Engineer: The target is a DUF732 domain-containing protein from Actinomycetes.

Target sequence: MTAYRHIRSSVIPAAALLIAAAPMSRADPIDFYHDVTAIGVTSSDGEEGVIDIGKAICYALEHGRTPEQVARQLFYNSAVSNKNNGISLEQARQEVTFAVNDMCPP

Starting nanobody, numbered sequentially along the chain: QVQLVESGGGLVQAGGSLRLSCAASGALSSLEIVTWFRQAPGKEREFVAAVIIDTGSTTYLPSVKGRFTISRDNAKNTVYLQMSSLKPEDTAVYYCGGLPPRTRPGRERYSYWGQGTQVTVSS

This is the structural model for those sequences.
């Protein structure tokens, strides 16, 4: 489901598995937390809040939303909250990319 | 391991400019993301800007966007923060940090930090 998975599915040589089969912690939320905080994405609920956002991203992608749709929703949600430091659309797009790489099931 | 050293801080009047440098002891390509943070006395550390090393993609704290520019020089293994239109609110110790790529034990992904460089903007 999603455009990112189709891109990966188009490349099925054994060499591609070499890179992806390095036993990457795709479901390792701590890597997601480190990646997104490095680009300035945080939550008032700390590490747990960031990880919860990552889970929500993966859920949305699994249920038919495109990465861009999810990024725009993250951006708009952050802009609506008076108590959050808002994130830019660029940060939201990168946050979705990190969720796919670090947290979301294949 | 990669070490990071900040430099370029100083005292400047409001409206002025400074360029901070973050020099790496090894190849920048050994890092995934280089990030500038700042911390004013009595405040929490605050994200300022980041660059993703392999793509050049940048992100900024909204209050500095348009005034600050992060850039990299792979040949010199250095990341820069060009600061313009400085305000007293920008007064802080500025730190650069490096996030290495994931390894098999992702729990060992430490950000490397320098000692910081003081920026003071007088009103």
């Amino acid at each position: 489901m999603t455009a990112y998975r189709h891109i990966r599915s188009s490349v099925i040589p054994a060499a591609a598995l070499l890179i992806a089969a390095a036993p990457m912690s795709r479901a390792d939320p701590i890597d997601f937390y480190h990646d997104v905080t490095a680009i300035g994405v945080t939550s008032s609920d700390g590490e747990e809040g960031v990880i919860d956002i990552g889970k929500a991203i993966c859920y949305a992608l699994e249920h038919g939303r495109t990465p861009e749709q999810v990024a725009r929703q993250l951006f708009y949600n952050s802009a609506v909250s008076n108590k959050n430091n808002g994130i830019s659309l660029e940060q939201a797009r990168q946050e979705v990319t990190f969720a796919v790489n670090d947290m979301c099931p294949p | 391991q990669v070490q990071l050293v900040e430099s370029g801080g100083g005292l400047v009047q409001a409206g002025g400019s400074l360029r901070l440098s973050c020099a790496a002891s090894g190849a920048l390509s050994s890092l995934e993301i280089v990030t500038w943070f700042r911390q004013a006395p009595g405040k929490e550390r605050e994200f300022v800007a980041a660059v993703i090393i392999d793509t050049g993609s940048t992100t900024y704290l909204p209050s500095v966007k348009g005034r600050f520019t992060i850039s990299r020089d792979n040949a010199k293994n250095t990341v820069y923060l060009q600061m313009s239109s400085l305000k007293p609110e920008d007064t802080a110790v500025y730190y650069c940090g490096g996030l290495p790529p994931r390894t098999r034990p992702g729990r060992e992904r430490y950000s490397y930090w320098g000692q910081g460089t003081q920026v003071t903007v007088s009103s």

Analyst: All the effects here are judged at the interface of computer-predicted structures, and none is measured.

Engineer: With the starting nanobody as the template, the first variant changes glutamate 32 to asparagine and isoleucine 33 to leucine, both in CDR1. Glu32 sits near the target's similarly charged Asp35, and Ile33 packs against its Ala38, Ile39 and Phe98. How does it fare?

Analyst: It ranks far worse, with no reliable binding pose. Removing a charge clash should help, which casts suspicion on leucine's different branching, but the mutations aren't separated.

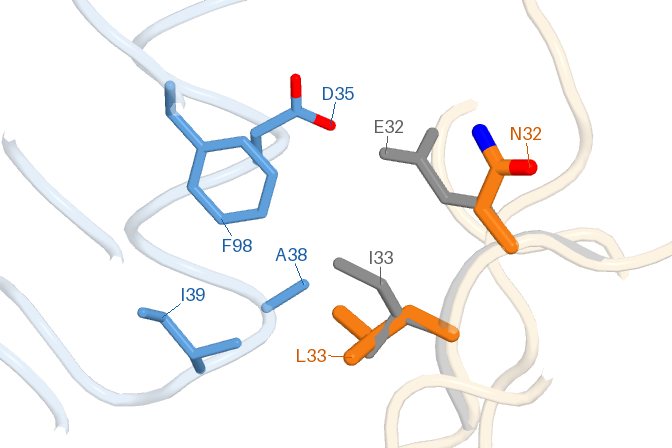
Isoleucine 33 to leucine and glutamate 32 to asparagine, overlaid on the template's pose near target Asp35, Ala38, Ile39 and Phe98, with old side chains gray, new ones orange and target residues blue. Dashes in these pictures mark polar contacts in a single prediction; only those that persist from model to model count as bonds in the text.

Engineer: What about glutamate 32 to arginine with arginine 109 to tyrosine? Arg109, in CDR3, forms salt bridges with the target's Asp31 and Asp35.

Analyst: The ranking is essentially unchanged, so the template stays. The binder's Arg32 and Arg102 both gain salt bridges to target Asp35, while Tyr109 only grazes target His34. Gains and losses may cancel.

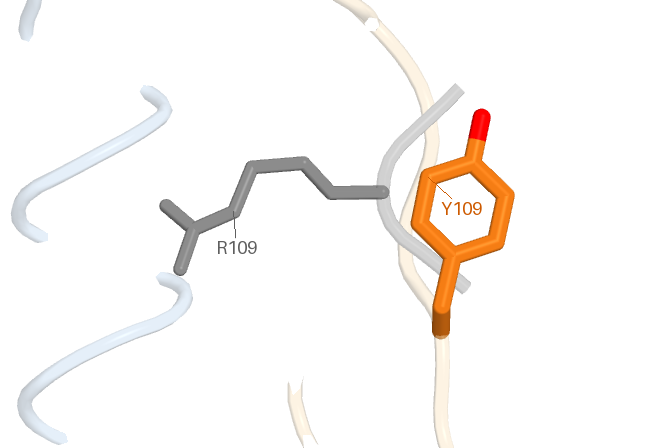
Arginine 109 to tyrosine, with no target residue near enough to draw.

Engineer: Next come isoleucine 52 to tyrosine and arginine 104 to tryptophan. Ile52, in CDR2, rests against the target's Gln94, and Arg104, in CDR3, brushes its Ser25.

Analyst: This ranks far worse, and the prediction finds no dependable pose. Either bulky ring could be hard to accommodate.

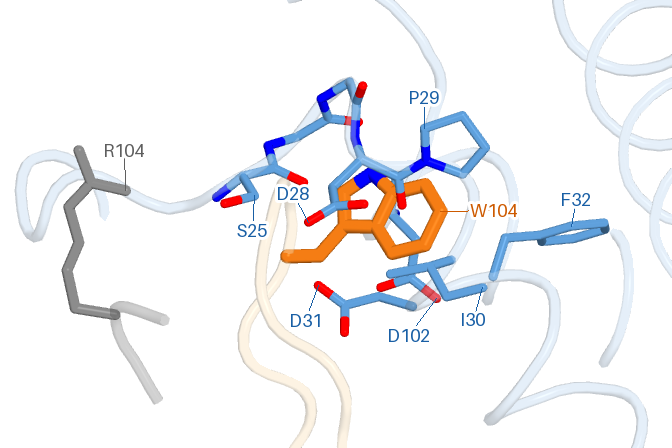
Arginine 104 to tryptophan, overlaid on the template's pose beside target Ser25 through Phe32 and Asp102.

Engineer: Suppose we change isoleucine 33 to phenylalanine, at the target's Ala38, Ile39 and Phe98, and arginine 104 to valine, by its Ser25?

Analyst: The variant ranks far worse and can't be placed confidently. Phenylalanine is hydrophobic but may be too large for that patch, and losing Arg104 could also matter.

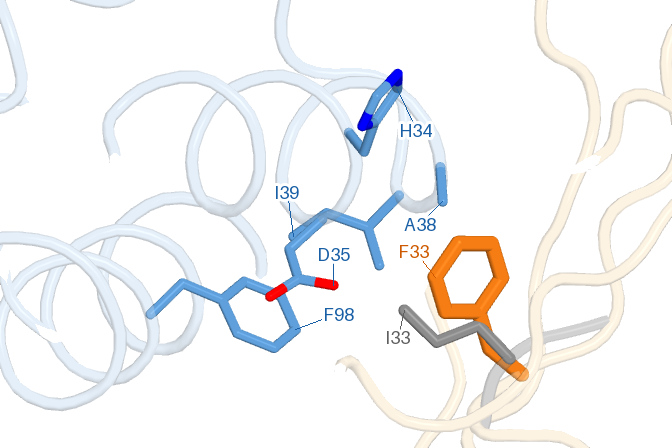
Isoleucine 33 to phenylalanine, overlaid on the template's pose near target His34, Asp35, Ala38, Ile39 and Phe98.

Engineer: And at those same contacts, isoleucine 33 to lysine with arginine 104 to leucine?

Analyst: That also ranks far worse, without a trustworthy pose. Lysine would bring a charge to a nonpolar patch, a plausible cost, though Arg104 again changes alongside it.

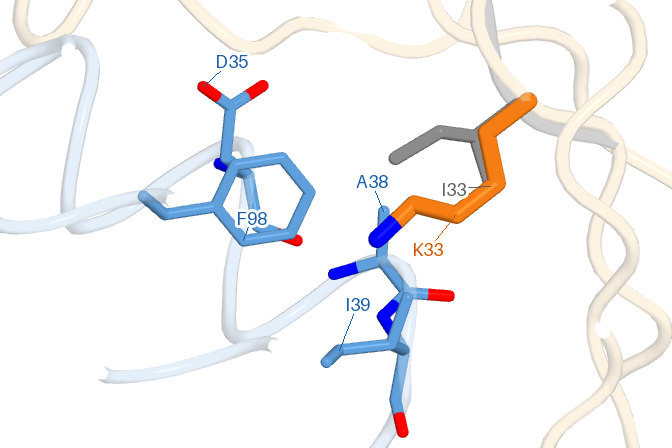
Isoleucine 33 to lysine, overlaid on the template's pose near target Asp35, Ala38, Ile39 and Phe98.

Engineer: Now take threonine 59 to phenylalanine and leucine 99 to phenylalanine. Thr59, in CDR2, hydrogen-bonds to the backbone of target Ile39 and touches its Gln91. Leu99, in CDR3, lies against the target's His34 and Asp35.

Analyst: The pair ranks far better and becomes the template. Phe59 gives up the hydrogen bond but spreads across target Ile39, Glu90, Gln91 and Gln94, while Phe99 meets target Ala38. Glutamate and glutamine have nonpolar stems that a ring can cover, so broader packing probably helps, though neither mutation can be credited alone.

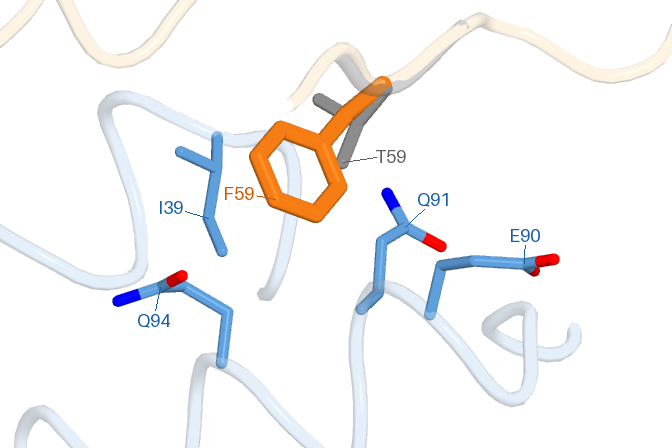
Threonine 59 to phenylalanine, with target Ile39, Glu90, Gln91 and Gln94.

Engineer: On that template come glutamate 32 to arginine, proline 101 to glycine, arginine 109 to tyrosine and serine 111 to isoleucine. Glu32 is near the target's Asp35, Arg109 bridges to it, and Pro101 and Ser111 have no stable contact.

Analyst: It ranks better, and all four mutations carry forward. Arg32 pairs with target Asp35 and Asp102. Tyr109 packs against target Asp31 and His34 and hydrogen-bonds to Asp35, Ile111 also meets His34, and Gly101 stays out of contact. The same mutations at 32 and 109 were neutral earlier, so the gain may come from their companions or depend on the new template.

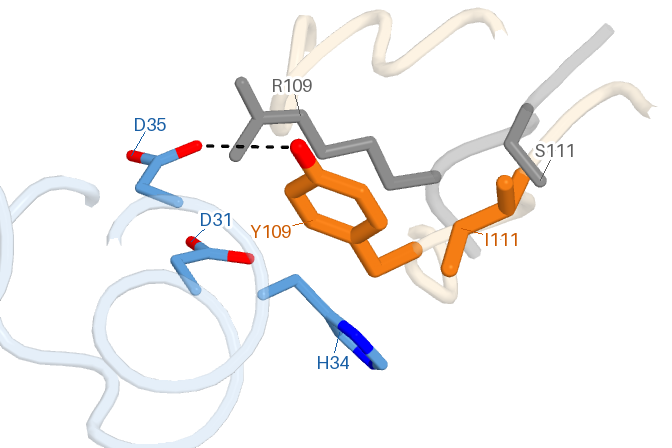
Arginine 109 to tyrosine and serine 111 to isoleucine, with target Asp31, His34 and Asp35.

Engineer: What happens with phenylalanine 99 to glycine and tyrosine 109 to leucine? Phe99 covers the target's Ala38, and Tyr109 engages its Asp31, His34 and Asp35.

Analyst: The result ranks far worse. Gly99 makes no lasting contact, Leu109 just skims target His34, the pose moves, and Arg32 loses target Asp102. Removing both rings and tyrosine's hydroxyl probably leaves too little support along this helix.

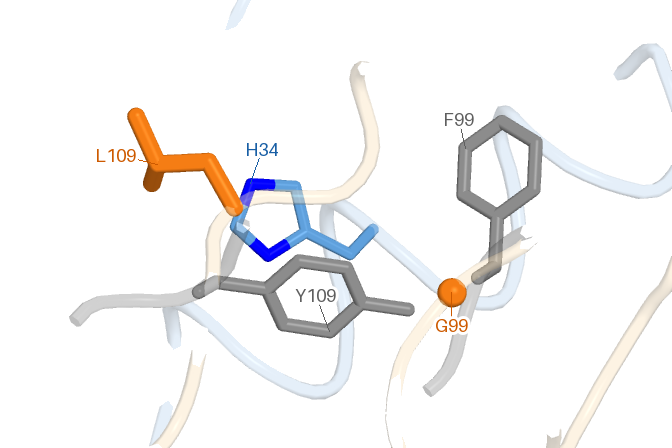
Tyrosine 109 to leucine and phenylalanine 99 to glycine, with target His34.

Engineer: Consider arginine 32 to threonine, isoleucine 33 to leucine, phenylalanine 59 to arginine and tyrosine 109 to phenylalanine. On the target, the old residues respectively contact Asp35 and Asp102, the Ala38 patch, the surface around Gln91, and Asp31, His34 and Asp35.

Analyst: Together they rank far worse, and no convincing pose emerges. The side chains that made salt bridges and a hydrogen bond to target Asp35 are altered along with the packing residues, so the cause can't be singled out.

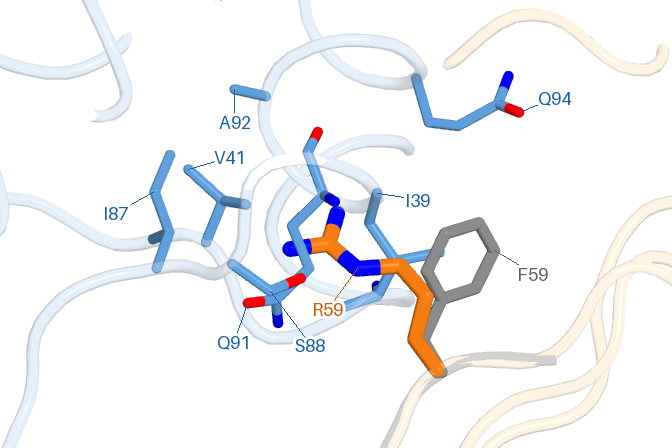
Phenylalanine 59 to arginine, overlaid on the template's pose near target Ile39, Gln91, Gln94 and their neighbors.

Engineer: Another variant has arginine 32 to leucine, isoleucine 33 to leucine, threonine 35 to aspartate and tyrosine 109 to aspartate. The binder's Thr35 hydrogen-bonds to the backbone of target Ala38, and the other three all touch target Asp35.

Analyst: It ranks far worse, with the pose left uncertain. Removing a positive charge and adding negative ones opposite an acidic helix likely causes repulsion, on top of any disturbed packing.

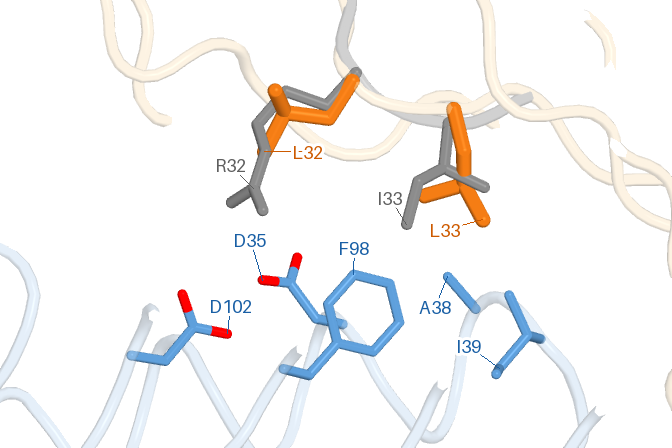
Isoleucine 33 to leucine and arginine 32 to leucine, overlaid on the template's pose near target Asp35, Ala38, Ile39, Phe98 and Asp102.

Engineer: How about isoleucine 33 to tyrosine and tyrosine 109 to histidine? Ile33 touches the target's Asp35, Ala38, Ile39 and Phe98, and Tyr109 its Asp31, His34 and Asp35.

Analyst: That combination ranks far worse and yields no reliable pose. Tyrosine may not fit where isoleucine did, and the shorter histidine may not reach target Asp35.

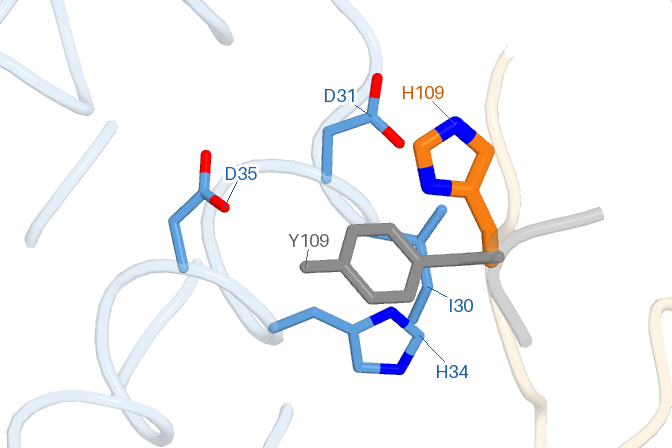
Tyrosine 109 to histidine, with target Ile30, Asp31, His34 and Asp35.

Engineer: Then there's isoleucine 52 to serine with proline 105 to lysine. Ile52 leans on the target's Gln94, while Pro105 has no consistent contact.

Analyst: These rank far worse. Neither new residue holds a contact, and as the binder shifts, Ile33 leaves target Ile39 and Phe98, and Arg32 leaves target Asp102. Ile52 may brace the neighboring packing, or Pro105 may shape CDR3.

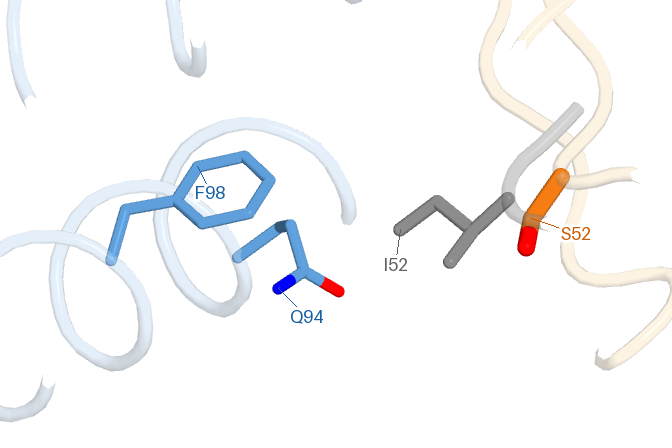
Isoleucine 52 to serine, with target Gln94 and Phe98.

Engineer: What if we revert phenylalanine 59 to threonine, phenylalanine 99 to leucine and tyrosine 109 to arginine, and add tyrosine 110 to alanine? The first three cover the target around Gln91, Ala38 and His34, while Tyr110 makes no regular contact.

Analyst: The variant ranks worse. Thr59 keeps only target Gln91. Leu99 packs on target His34, Asp35 and Ala38, Arg109 bridges to target Asp31 in place of the binder's Arg102, and Ala110 grazes His34. The binder's Lys65 also regains a salt bridge to target Glu90, but these contacts apparently don't make up for the lost rings.

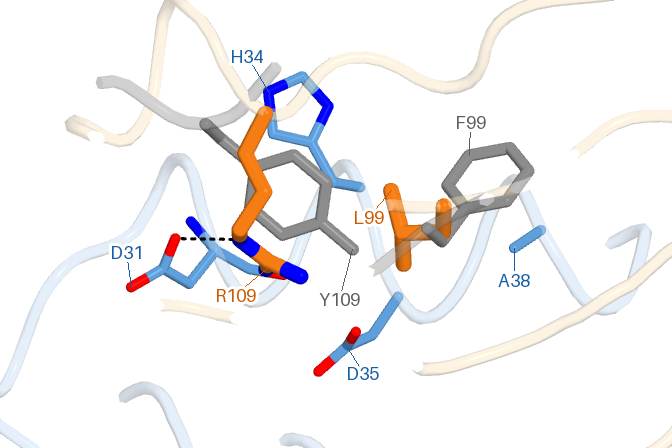
Tyrosine 109 to arginine and phenylalanine 99 to leucine, with target Asp31, His34, Asp35 and Ala38.

Engineer: Take arginine 32 to glutamine, threonine 35 to leucine and isoleucine 111 to valine. Arg32 pairs with the target's Asp35 and Asp102, Thr35 bonds to its Ala38 backbone, and Ile111 meets its His34.

Analyst: This set ranks far worse, and its placement is unresolved. Glutamine lacks the charge, leucine lacks the hydroxyl and valine has less reach, so any of them could contribute.

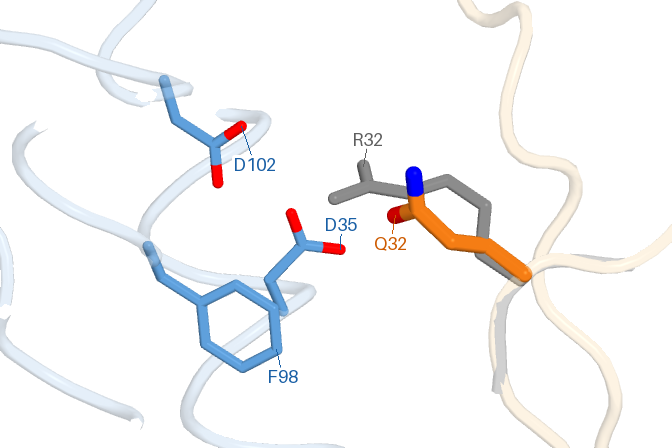
Arginine 32 to glutamine, overlaid on the template's pose near target Asp35, Phe98 and Asp102.

Engineer: What about threonine 55 to asparagine in CDR2 and glutamate 108 to arginine in CDR3? Neither old residue touches the target consistently.

Analyst: It ranks better and takes over as the template. The contacts don't explain why: neither new residue has a stable partner, and Arg32 loses target Asp102. A more positive CDR3 might suit the acidic surface, but that is conjecture.

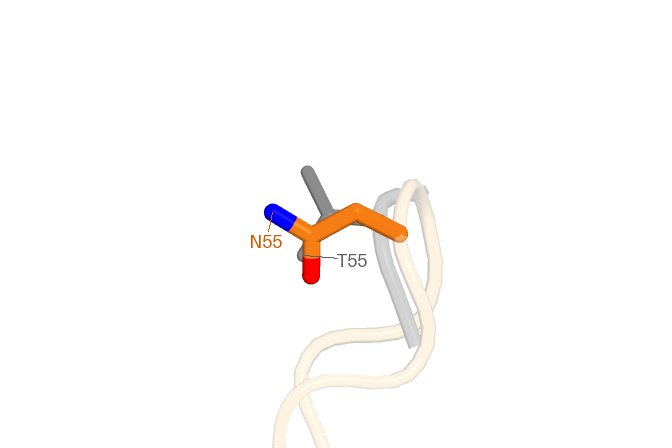
Threonine 55 to asparagine, with no target residue near enough to draw.

Engineer: From there, the mutations are isoleucine 52 to methionine, glycine 56 to aspartate and proline 100 to glutamate. Only Ile52 has a steady partner, the target's Gln94.

Analyst: This ranks better, so the template gains all three. Met52 keeps target Gln94 and also reaches Phe98, while Asp56 and Glu100 form no lasting contacts. A flexible hydrophobic chain may fit where tyrosine is too bulky and serine too small, although none was tried alone.

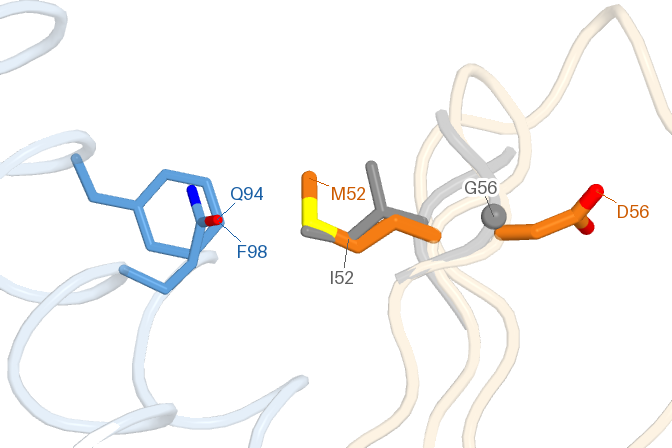
Isoleucine 52 to methionine and glycine 56 to aspartate, with target Gln94 and Phe98.

Engineer: Now isoleucine 33 to arginine, phenylalanine 59 to tyrosine, tyrosine 109 to aspartate and isoleucine 111 to proline. Ile33 and Phe59 flank the target's Ile39, and Tyr109 and Ile111 share its His34.

Analyst: The variant ranks far worse, lacking a credible pose. Arginine on a nonpolar patch, aspartate facing target aspartates and proline's backbone constraint are all possible causes. That leaves Tyr59's own effect unknown.

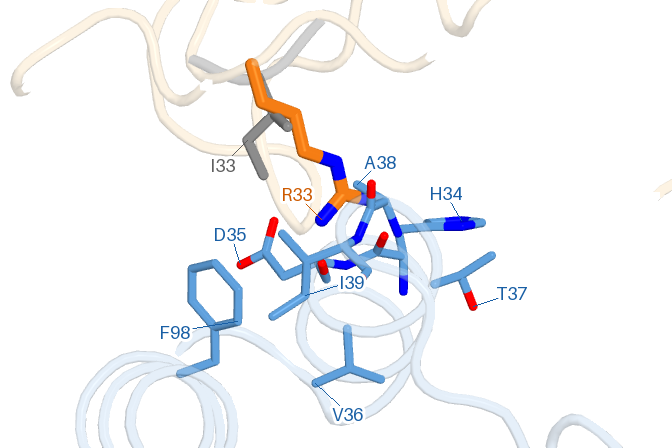
Isoleucine 33 to arginine, overlaid on the template's pose near target His34 through Ile39 and Phe98.

Engineer: And arginine 32 to leucine, isoleucine 33 to valine, alanine 50 to valine and tyrosine 109 to arginine? Arg32 and Tyr109 bond to the target's Asp35, Ile33 packs on its Ala38 and Ile39, and Ala50 on Ile39.

Analyst: They rank far worse, and the pose shifts. Leu32 merely rests on target Asp35, Val33 keeps only Ala38, and Val50 still meets Ile39. Arg109 bridges to target Asp31 and Asp35, and the binder's Lys65 and Arg102 gain salt bridges too. Added charge pairs seem unable to offset the altered fit around target Ile39.

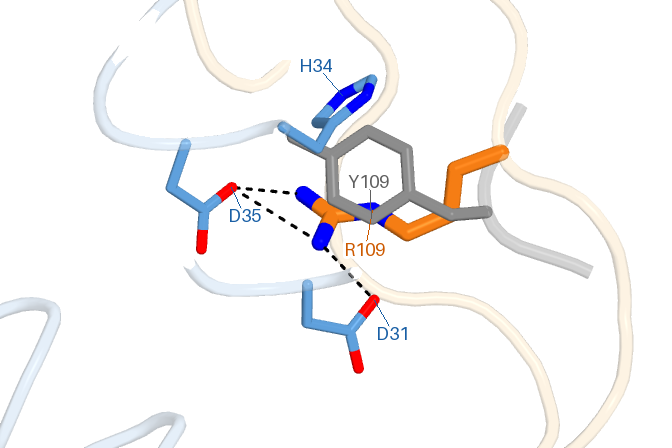
Tyrosine 109 to arginine, with target Asp31, His34 and Asp35.

Engineer: What of arginine 32 to leucine, isoleucine 33 to histidine, threonine 35 to serine and phenylalanine 99 to methionine? Arg32 pairs with the target's Asp35, and the others all touch its Ala38.

Analyst: It ranks far worse. In a displaced pose, His33 hydrogen-bonds to target Asp35 and touches Phe98, Met99 moves to target Asp31, and Leu32 and Ser35 make only glancing contact. Tyr109 loses its hydrogen bond and its packing on target Asp31 and His34. Loosening the fit around Ala38 probably lets the binder slide.

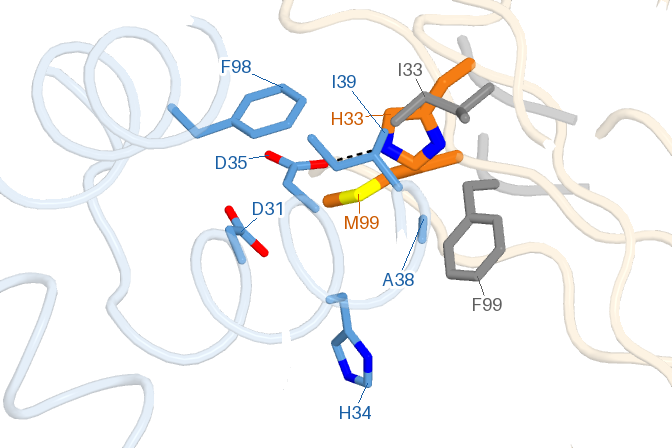
Isoleucine 33 to histidine and phenylalanine 99 to methionine, with target Asp31, His34, Asp35, Ala38, Ile39 and Phe98.

Engineer: Which design comes out best overall?

Analyst: The template that acquired Met52, Asp56 and Glu100. It ranks far better than the start, and its predicted interface is confident.

Its sequence: QVQLVESGGGLVQAGGSLRLSCAASGALSSLRIVTWFRQAPGKEREFVAAVMIDNDSTFYLPSVKGRFTISRDNAKNTVYLQMSSLKPEDTAVYYCGGFEGRTRPGRRYYIYWGQGTQVTVSS

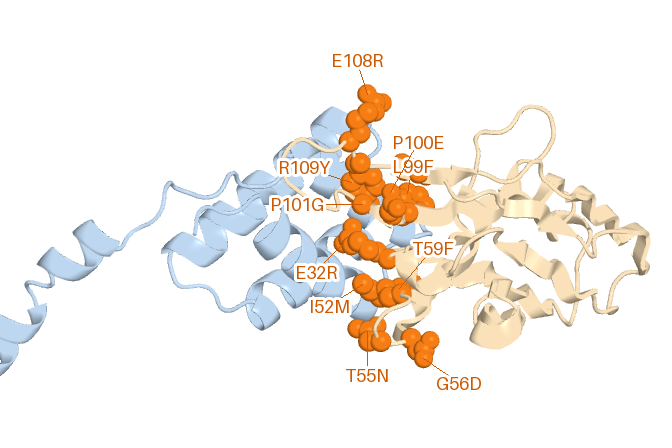
The final complex, with the target pale blue, the binder pale orange and side chains that differ from the start as orange spheres.

Engineer: So what does this target want from a binder?

Analyst: The predictions favor close nonpolar packing around its Ala38 and Ile39, supplied by the binder's Ile33, Phe47, Ala50 and Phe99, with Thr35 hydrogen-bonding to the Ala38 backbone. Every variant replacing Ile33 ranks far worse, though each has other mutations too. Beside that patch, they favor an aromatic ring at binder position 59 over target Glu90, Gln91 and Gln94, and a flexible hydrophobic chain at 52 reaching target Gln94 and Phe98.

On the acidic side, they favor the binder's Arg32 against target Asp35, Arg102 against target Asp28 and Asp31, and Tyr109 and Ile111 over target His34, with tyrosine's hydroxyl available to Asp35. They argue against reshaping or charging position 33, placing aspartate at 35 or 109, shrinking the side chains at 52 and 99, and trading packing for extra salt bridges. Since mutations always come in groups, each of these preferences is an inference.